# Nanobody design against a Bacillus MerR-type HTH protein

An exposed phenylalanine, with an aspartate one helical turn away, is the landmark of this site on the HTH merR-type domain-containing protein from Bacillus. The target sequence may represent just one domain, and the binder is a 126-residue nanobody (VHH). All structures and effects on binding described here come from computation, with no experiment behind them.

Target sequence: MDSYKLTKSDVIKIFNTTKETLRFYEEKGLVQPKVGKNNYRLYGNEDLQRISQIFFCKDMGFSIEEIDLVINKRNIINNMNTRI

Starting nanobody: QVQLVESGGGSVQAGGSLRLSCAASGNISSVFNLGWFRQAPGKEREGVAALNTYNGRTYYADSVKGRFTVSLDNAKNTVYLQMNSLKPEDTALYYCAAAQPYGSGLLKFPFLFAYWGQGTQVTVSA

In silico complex, binder last:
Amino acid sequence: MDSYKLTKSDVIKIFNTTKETLRFYEEKGLVQPKVGKNNYRLYGNEDLQRISQIFFCKDMGFSIEEIDLVINKRNIINNMNTRI
Amino acid sequence: QVQLVESGGGSVQAGGSLRLSCAASGNISSVFNLGWFRQAPGKEREGVAALNTYNGRTYYADSVKGRFTVSLDNAKNTVYLQMNSLKPEDTALYYCAAAQPYGSGLLKFPFLFAYWGQGTQVTVSA
Repeated sequence: MDSYKLTKSDVIKIFNTTKETLRFYEEKGLVQPKVGKNNYRLYGNEDLQRISQIFFCKDMGFSIEEIDLVINKRNIINNMNTRI
Repeated sequence: QVQLVESGGGSVQAGGSLRLSCAASGNISSVFNLGWFRQAPGKEREGVAALNTYNGRTYYADSVKGRFTVSLDNAKNTVYLQMNSLKPEDTALYYCAAAQPYGSGLLKFPFLFAYWGQGTQVTVSA
């Protein structure tokens, strides 16, 4: 995928979610978008991949704590290359 | 890495039906969504329908909802677009496309689809 910078509004539309949900993920350290001018969040390809993984795990029935473990151990998981 | 080949296009009169097929091959597990876009002459490519390959959820543009049905045959790795009650406005080149991101709103963002077929023409006469 090409490099791009998406707004919070774009991400809400892509994932059919809410600004409150994105704020919660940011506060939990699950998503760390760059902060642009006027405190706007800018989401790139890595951010979309993370959010995609979060929603996939939620749909599989994982708790937020289980998602945190999966996401924050990505370096280790790269070699497993398995998703439920 | 994912190859997509469309078929099933053709000409029909308004009110008719067509079924498009998209045979997918390669690393299919690397994408969450298979979908259909269309492009009419002089217009931008627009999302039509998509299906999530893991949970089977389907998504439709408002202009086709109730008339078009997207489905997947896992045994054949083939996505179908059943188009009923066709209108002249449905005339377009139809593309199969695939995207990695897991999201329901992807049809509005074609640039997120990394894989595309070459297209199959659908023509609906009045």

Numbering runs sequentially along each chain and follows no antibody scheme. In the starting model, CDR2 places Tyr54 against target Phe56 and Arg57 in a salt bridge with target Asp59. In CDR3, Tyr102 lies against target Ser52, Phe55, Phe56 and Asp59, while Gly105, Phe109, Phe111 and Leu112 together cover target Tyr4, Leu6, Lys13 and Ile14. Each round modifies the working design, meaning the best one so far, and is compared with it.

## Round 1: Y102F

Replacing CDR3 Tyr102 with phenylalanine decreases predicted affinity. Besides its packing, the tyrosine makes a hydrogen bond to target Asp59 and a backbone hydrogen bond with target Ser52. Phenylalanine keeps the ring but lacks the hydroxyl, so losing the bond to Asp59 is a likely cause, although the variant cannot be placed reliably. Tyr102 stays.

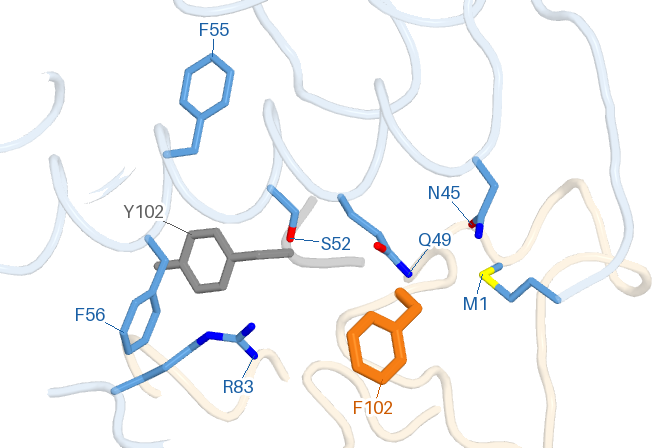
Y102F laid onto the earlier design's pose, with the old side chain in gray, the new one in orange and target residues, including Ser52, Phe55 and Phe56, in blue. Throughout, dashed lines are the polar contacts of just the one model drawn; the discussion ignores those that don't recur across predictions.

## Round 2: F32L

With leucine in place of CDR1 Phe32, predicted binding is essentially unchanged. Phe32 has no consistent contact with the target in the working design, which may explain why a smaller hydrophobic side chain matters little. The variant's pose is uncertain, and the replacement is not adopted.

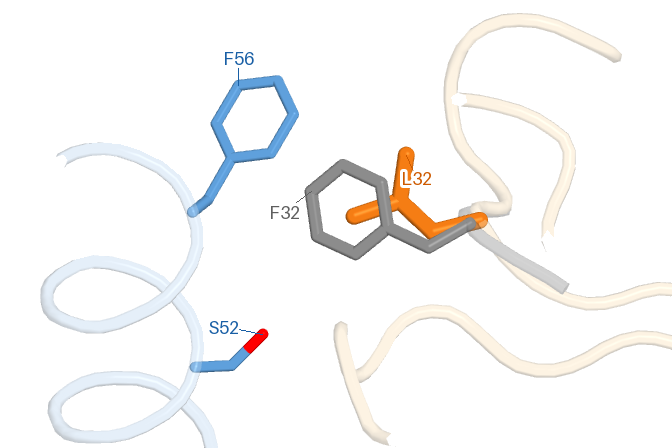
F32L, shown with target Ser52 and Phe56.

## Round 3: Y102H

Histidine at binder position 102 is computed to be unfavorable. Its ring can form hydrogen bonds, but it is smaller and more polar than that of tyrosine. It may be unable to cover target Phe55 and Phe56 while also reaching Asp59, though there is no dependable pose to check this against. The working design keeps tyrosine.

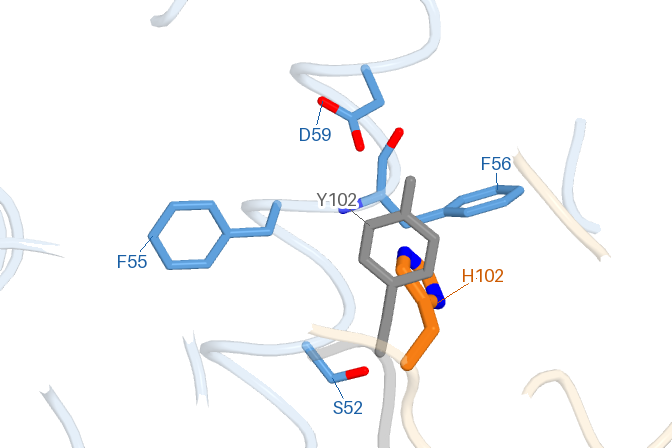
Y102H superimposed on the earlier design's pose, with target Ser52, Phe55, Phe56 and Asp59.

## Round 4: Y102I

Predicted binding is reduced when binder Tyr102 becomes isoleucine. This branched, nonpolar side chain offers neither a flat ring for the target's phenylalanines nor a hydrogen bond donor for target Asp59. Its contacts are unresolved, but the result suggests that hydrophobicity alone is not enough here. The variant is dropped.

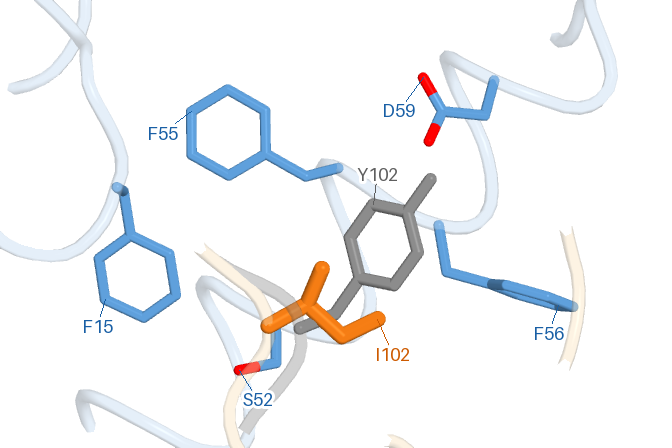
Y102I among target Phe15, Ser52, Phe55, Phe56 and Asp59.

## Round 5: F109R

Exchanging CDR3 Phe109 for arginine lowers predicted affinity. The phenylalanine rests on target Lys13 and Ile14, whereas the variant has no well-defined placement. Arginine would put a positive charge beside a lysine and a nonpolar side chain, plausibly a poor match for both. Phe109 is retained.

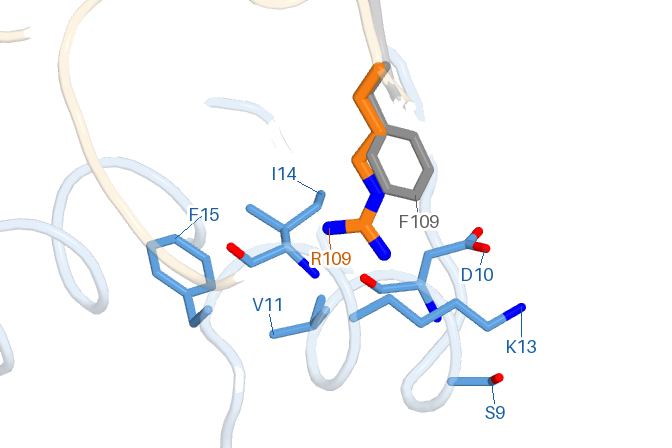
F109R laid onto the earlier design's pose, near target Asp10, Lys13, Ile14 and Phe15.

## Round 6: Y102M

Methionine in place of binder Tyr102 reduces predicted binding. A flexible thioether can adapt to hydrophobic surfaces, but it probably cannot reproduce both the ring packing on target Phe55 and Phe56 and the hydrogen bond to Asp59. The modelled complex is too uncertain to say more, and the starting sequence remains the working design.

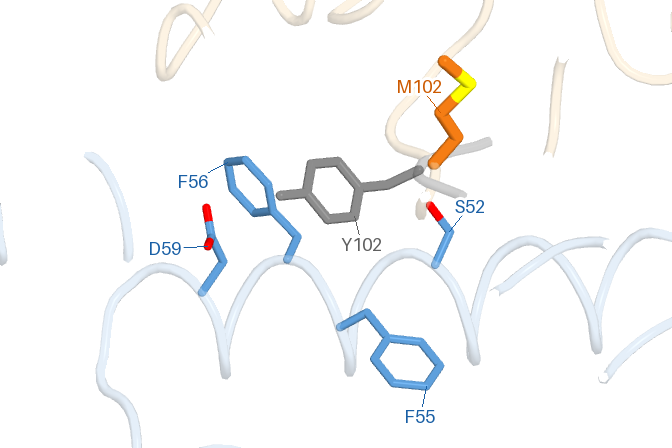
Y102M beside target Ser52, Phe55, Phe56 and Asp59.

## Round 7: F111W

Predicted affinity increases greatly when CDR3 Phe111 becomes tryptophan. The old ring lies against target Leu6, and the new one lies against target Tyr4. Elsewhere, binder Leu106 gains contact with target Ile14, and binder Arg57 loses its salt bridge to target Asp59.

The longer reach of the indole may suit Tyr4 and let CDR3 settle more closely around Ile14, apparently outweighing the lost salt bridge. F111W enters the working design.

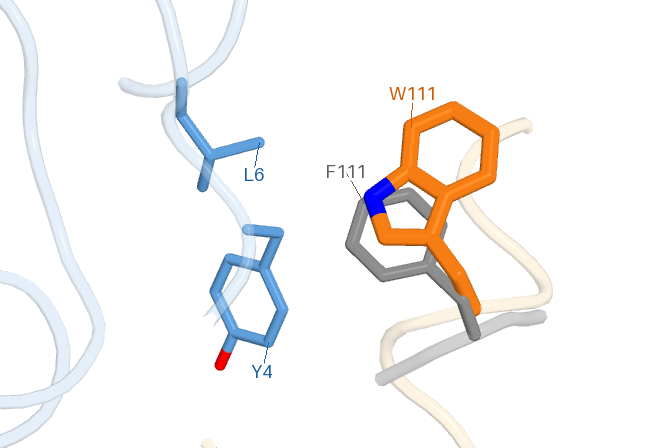
F111W with target Tyr4 and Leu6.

## Round 8: Y102N

Asparagine at binder position 102 is computed to be strongly unfavorable. In the working design, Tyr102 still packs against target Ser52, Phe55, Phe56 and Asp59, while the variant yields no trustworthy pose. Asparagine can donate a hydrogen bond, but it is short and has no ring, so it probably gives up both reach and packing. Tyr102 is kept.

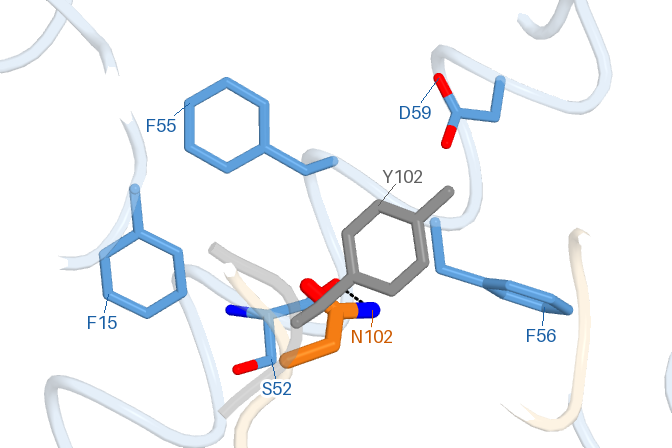
Y102N, shown with target Phe15, Ser52, Phe55, Phe56 and Asp59.

## Round 9: F109L

Changing binder Phe109 to leucine decreases predicted affinity. The ring spans target Asp10, Lys13 and Ile14 in the working design, but leucine reaches only Ile14. That target residue also loses its backbone hydrogen bond with binder Gly105 and its contact with binder Leu112. Together with the arginine result, this suggests that a broad aromatic face both covers the helix and steadies the neighboring loop. The replacement is discarded.

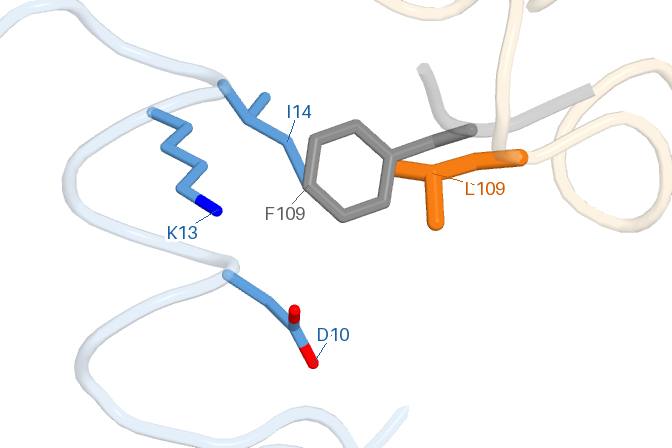
F109L next to target Asp10, Lys13 and Ile14.

## Round 10: S104G

Predicted binding is reduced with glycine in place of CDR3 Ser104. Both residues make a backbone-to-backbone hydrogen bond with target Ile14, but binder Leu112 shifts from target Ile14 to Leu48. Glycine allows more backbone freedom, so the cost may come from a looser loop. Serine stays in the working design.

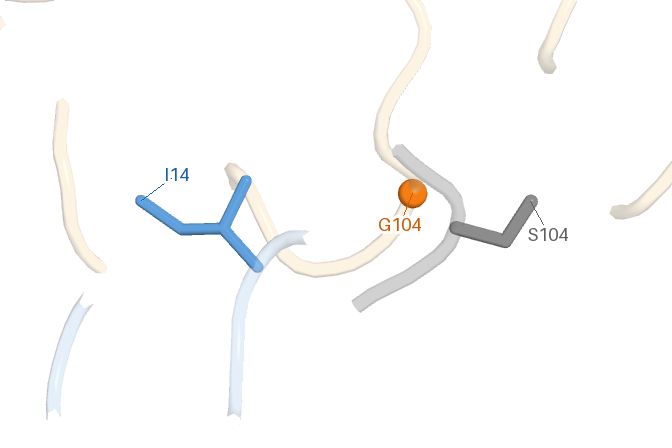
S104G beside target Ile14.

## Round 11: G103L

Leucine in place of CDR3 Gly103 causes a large decrease in predicted affinity. The glycine only grazes target Ile14 and Phe15, and the variant has no reliable placement. There may be no room for a large side chain, or the loop may need a backbone conformation that glycine adopts most easily. Gly103 is retained.

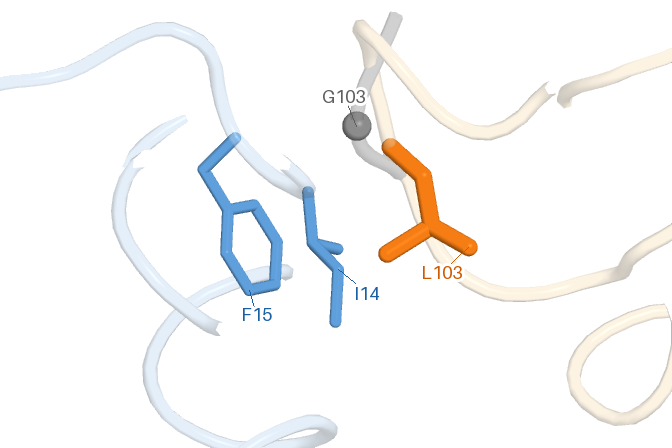
G103L with target Ile14 and Phe15.

## Round 12: G105D

Replacing CDR3 Gly105 with aspartate is computed to be unfavorable. The glycine's backbone hydrogen bond with target Ile14 disappears, and the aspartate merely brushes target Lys13 and Ile14. No salt bridge forms despite the nearby lysine, so the side chain seems to disturb the backbone pairing without compensation. The working design keeps glycine.

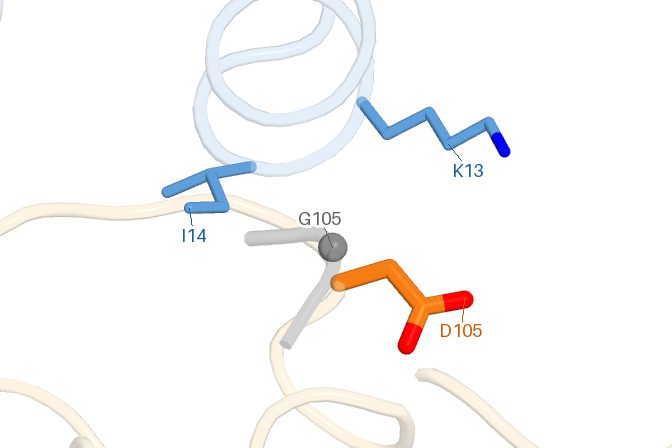
G105D near target Lys13 and Ile14.

## Round 13: S104T

Threonine in place of binder Ser104 improves predicted binding. The backbone hydrogen bond with target Ile14 is present before and after, so the contacts do not explain the gain. One possibility is that the β-branched threonine restricts the loop in a useful shape, which would also fit the loss seen with glycine. S104T is carried forward alongside F111W.

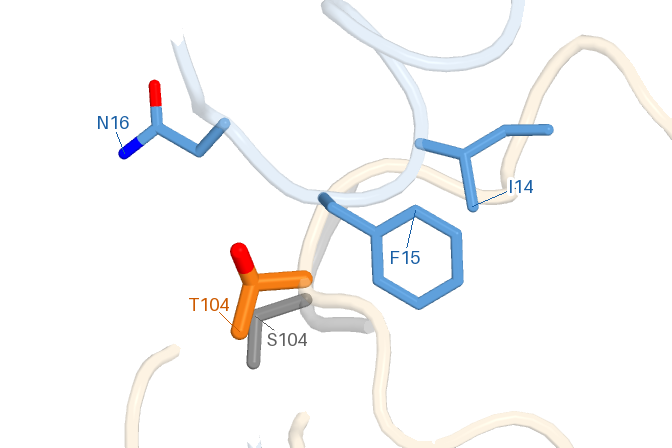
S104T with target Ile14, Phe15 and Asn16.

## Round 14: Y54V/W111R

Predicted affinity increases when CDR2 Tyr54 becomes valine and CDR3 Trp111 becomes arginine. Tyr54 touches target Phe56 and Asp59, while valine keeps only the contact with Phe56. Arginine packs against target Tyr4 as tryptophan does, and binder Leu112 loses its own contact with Tyr4.

Valine offers a compact nonpolar surface to a phenyl ring, and arginine can lay its long chain and flat, charged end against a tyrosine. Neither replacement is tested alone, so the gain cannot be assigned to either. Both join the working design.

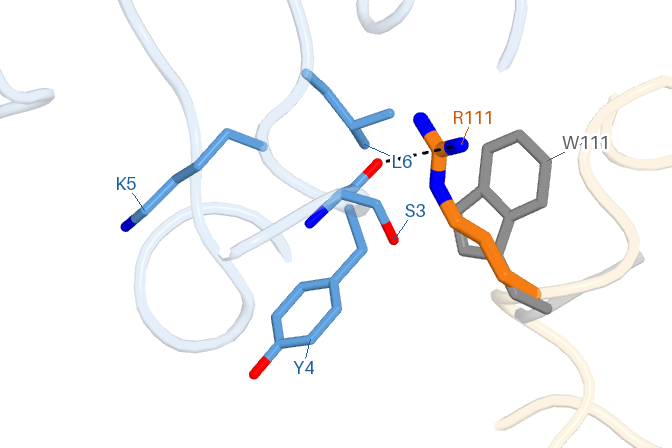
The W111R replacement, with target Ser3, Tyr4, Lys5 and Leu6.

## Round 15: T104L

Changing binder Thr104 to leucine sharply reduces predicted binding. The backbone hydrogen bond with target Ile14 survives, leaving no lost contact to account for the result. Leucine is bulkier and lacks the hydroxyl shared by serine and threonine, so the position may prefer a small polar side chain. Thr104 stays.

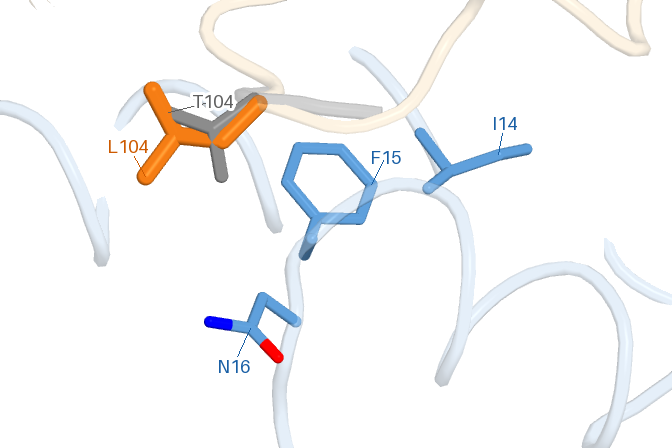
T104L beside target Ile14, Phe15 and Asn16.

## Round 16: G105R

Arginine at binder position 105 is computed to be highly unfavorable. It preserves the glycine's backbone bond with target Ile14, packs against target Lys13 and Asn16, and forms a hydrogen bond to Asn16. Binder Leu112 regains target Tyr4, but binder Phe109 loses target Lys13.

The added contacts do not explain the decrease. Since aspartate is also unfavorable, a side chain of either charge may crowd or strain this part of the loop. Gly105 is kept.

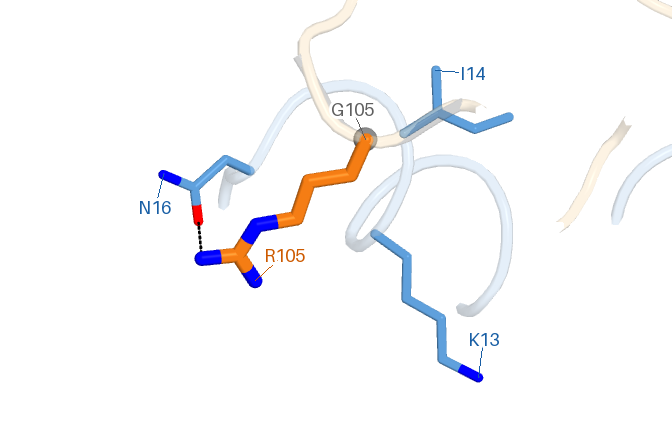
G105R, shown with target Lys13, Ile14 and Asn16.

## Round 17: R111K

Lysine in place of binder Arg111 leaves predicted affinity about the same. Both residues rest against target Tyr4, and both are long and positively charged, which probably lets them serve the ring similarly. The working design retains arginine.

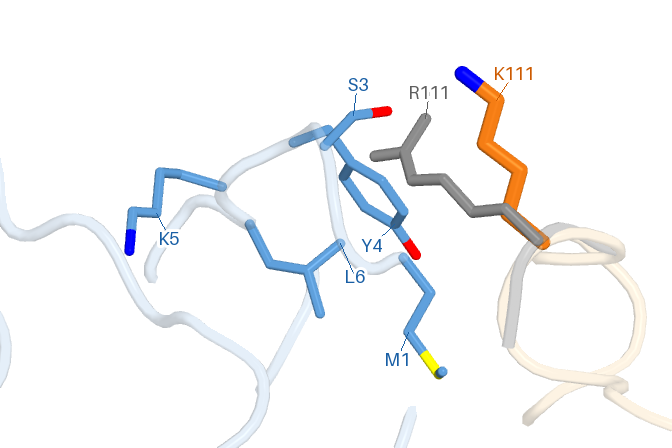
R111K with target Met1, Ser3, Tyr4, Lys5 and Leu6.

## The final design

The best design overall comes from round 14 and differs from the start by Y54V/S104T/F111R. Its predicted binding is greatly improved, and its interface is modelled with confidence.

Final nanobody: QVQLVESGGGSVQAGGSLRLSCAASGNISSVFNLGWFRQAPGKEREGVAALNTVNGRTYYADSVKGRFTVSLDNAKNTVYLQMNSLKPEDTALYYCAAAQPYGTGLLKFPRLFAYWGQGTQVTVSA

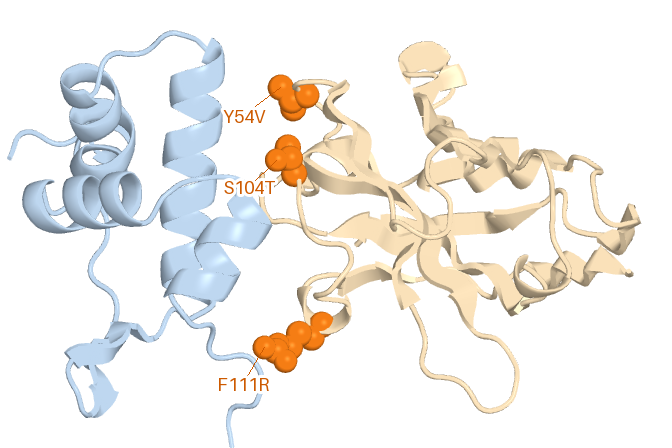
The whole final complex, with the target in pale blue, the binder in pale orange and the side chains that differ from the start as orange spheres.

## What this target wants from a binder

The predictions favor an interface carried mainly by CDR3. At binder position 102 they favor tyrosine, which combines ring packing on target Phe55 and Phe56 with a hydrogen bond to target Asp59. Phenylalanine, histidine, isoleucine, methionine and asparagine all lower predicted affinity there. Around this anchor in the final model, binder Phe32 and Val54 touch target Phe56, and binder Asn55 bonds to target Asp59. The initial salt bridge from binder Arg57 appears dispensable.

Target Ile14 is the other focus, held by backbone hydrogen bonds from binder positions 104 and 105 and by packing from binder Leu106, Phe109 and Leu112. Here the predictions favor glycine at 103 and 105, threonine over serine at 104, and an aromatic ring at 109. At binder position 111, they favor a side chain that reaches target Tyr4, as tryptophan, arginine and lysine all do.

On the computed evidence, the binder changes to avoid are replacing Tyr102, adding bulk at 103 or 104, removing the side chain at 104, putting a charged residue at 105, and trading Phe109 for leucine or arginine.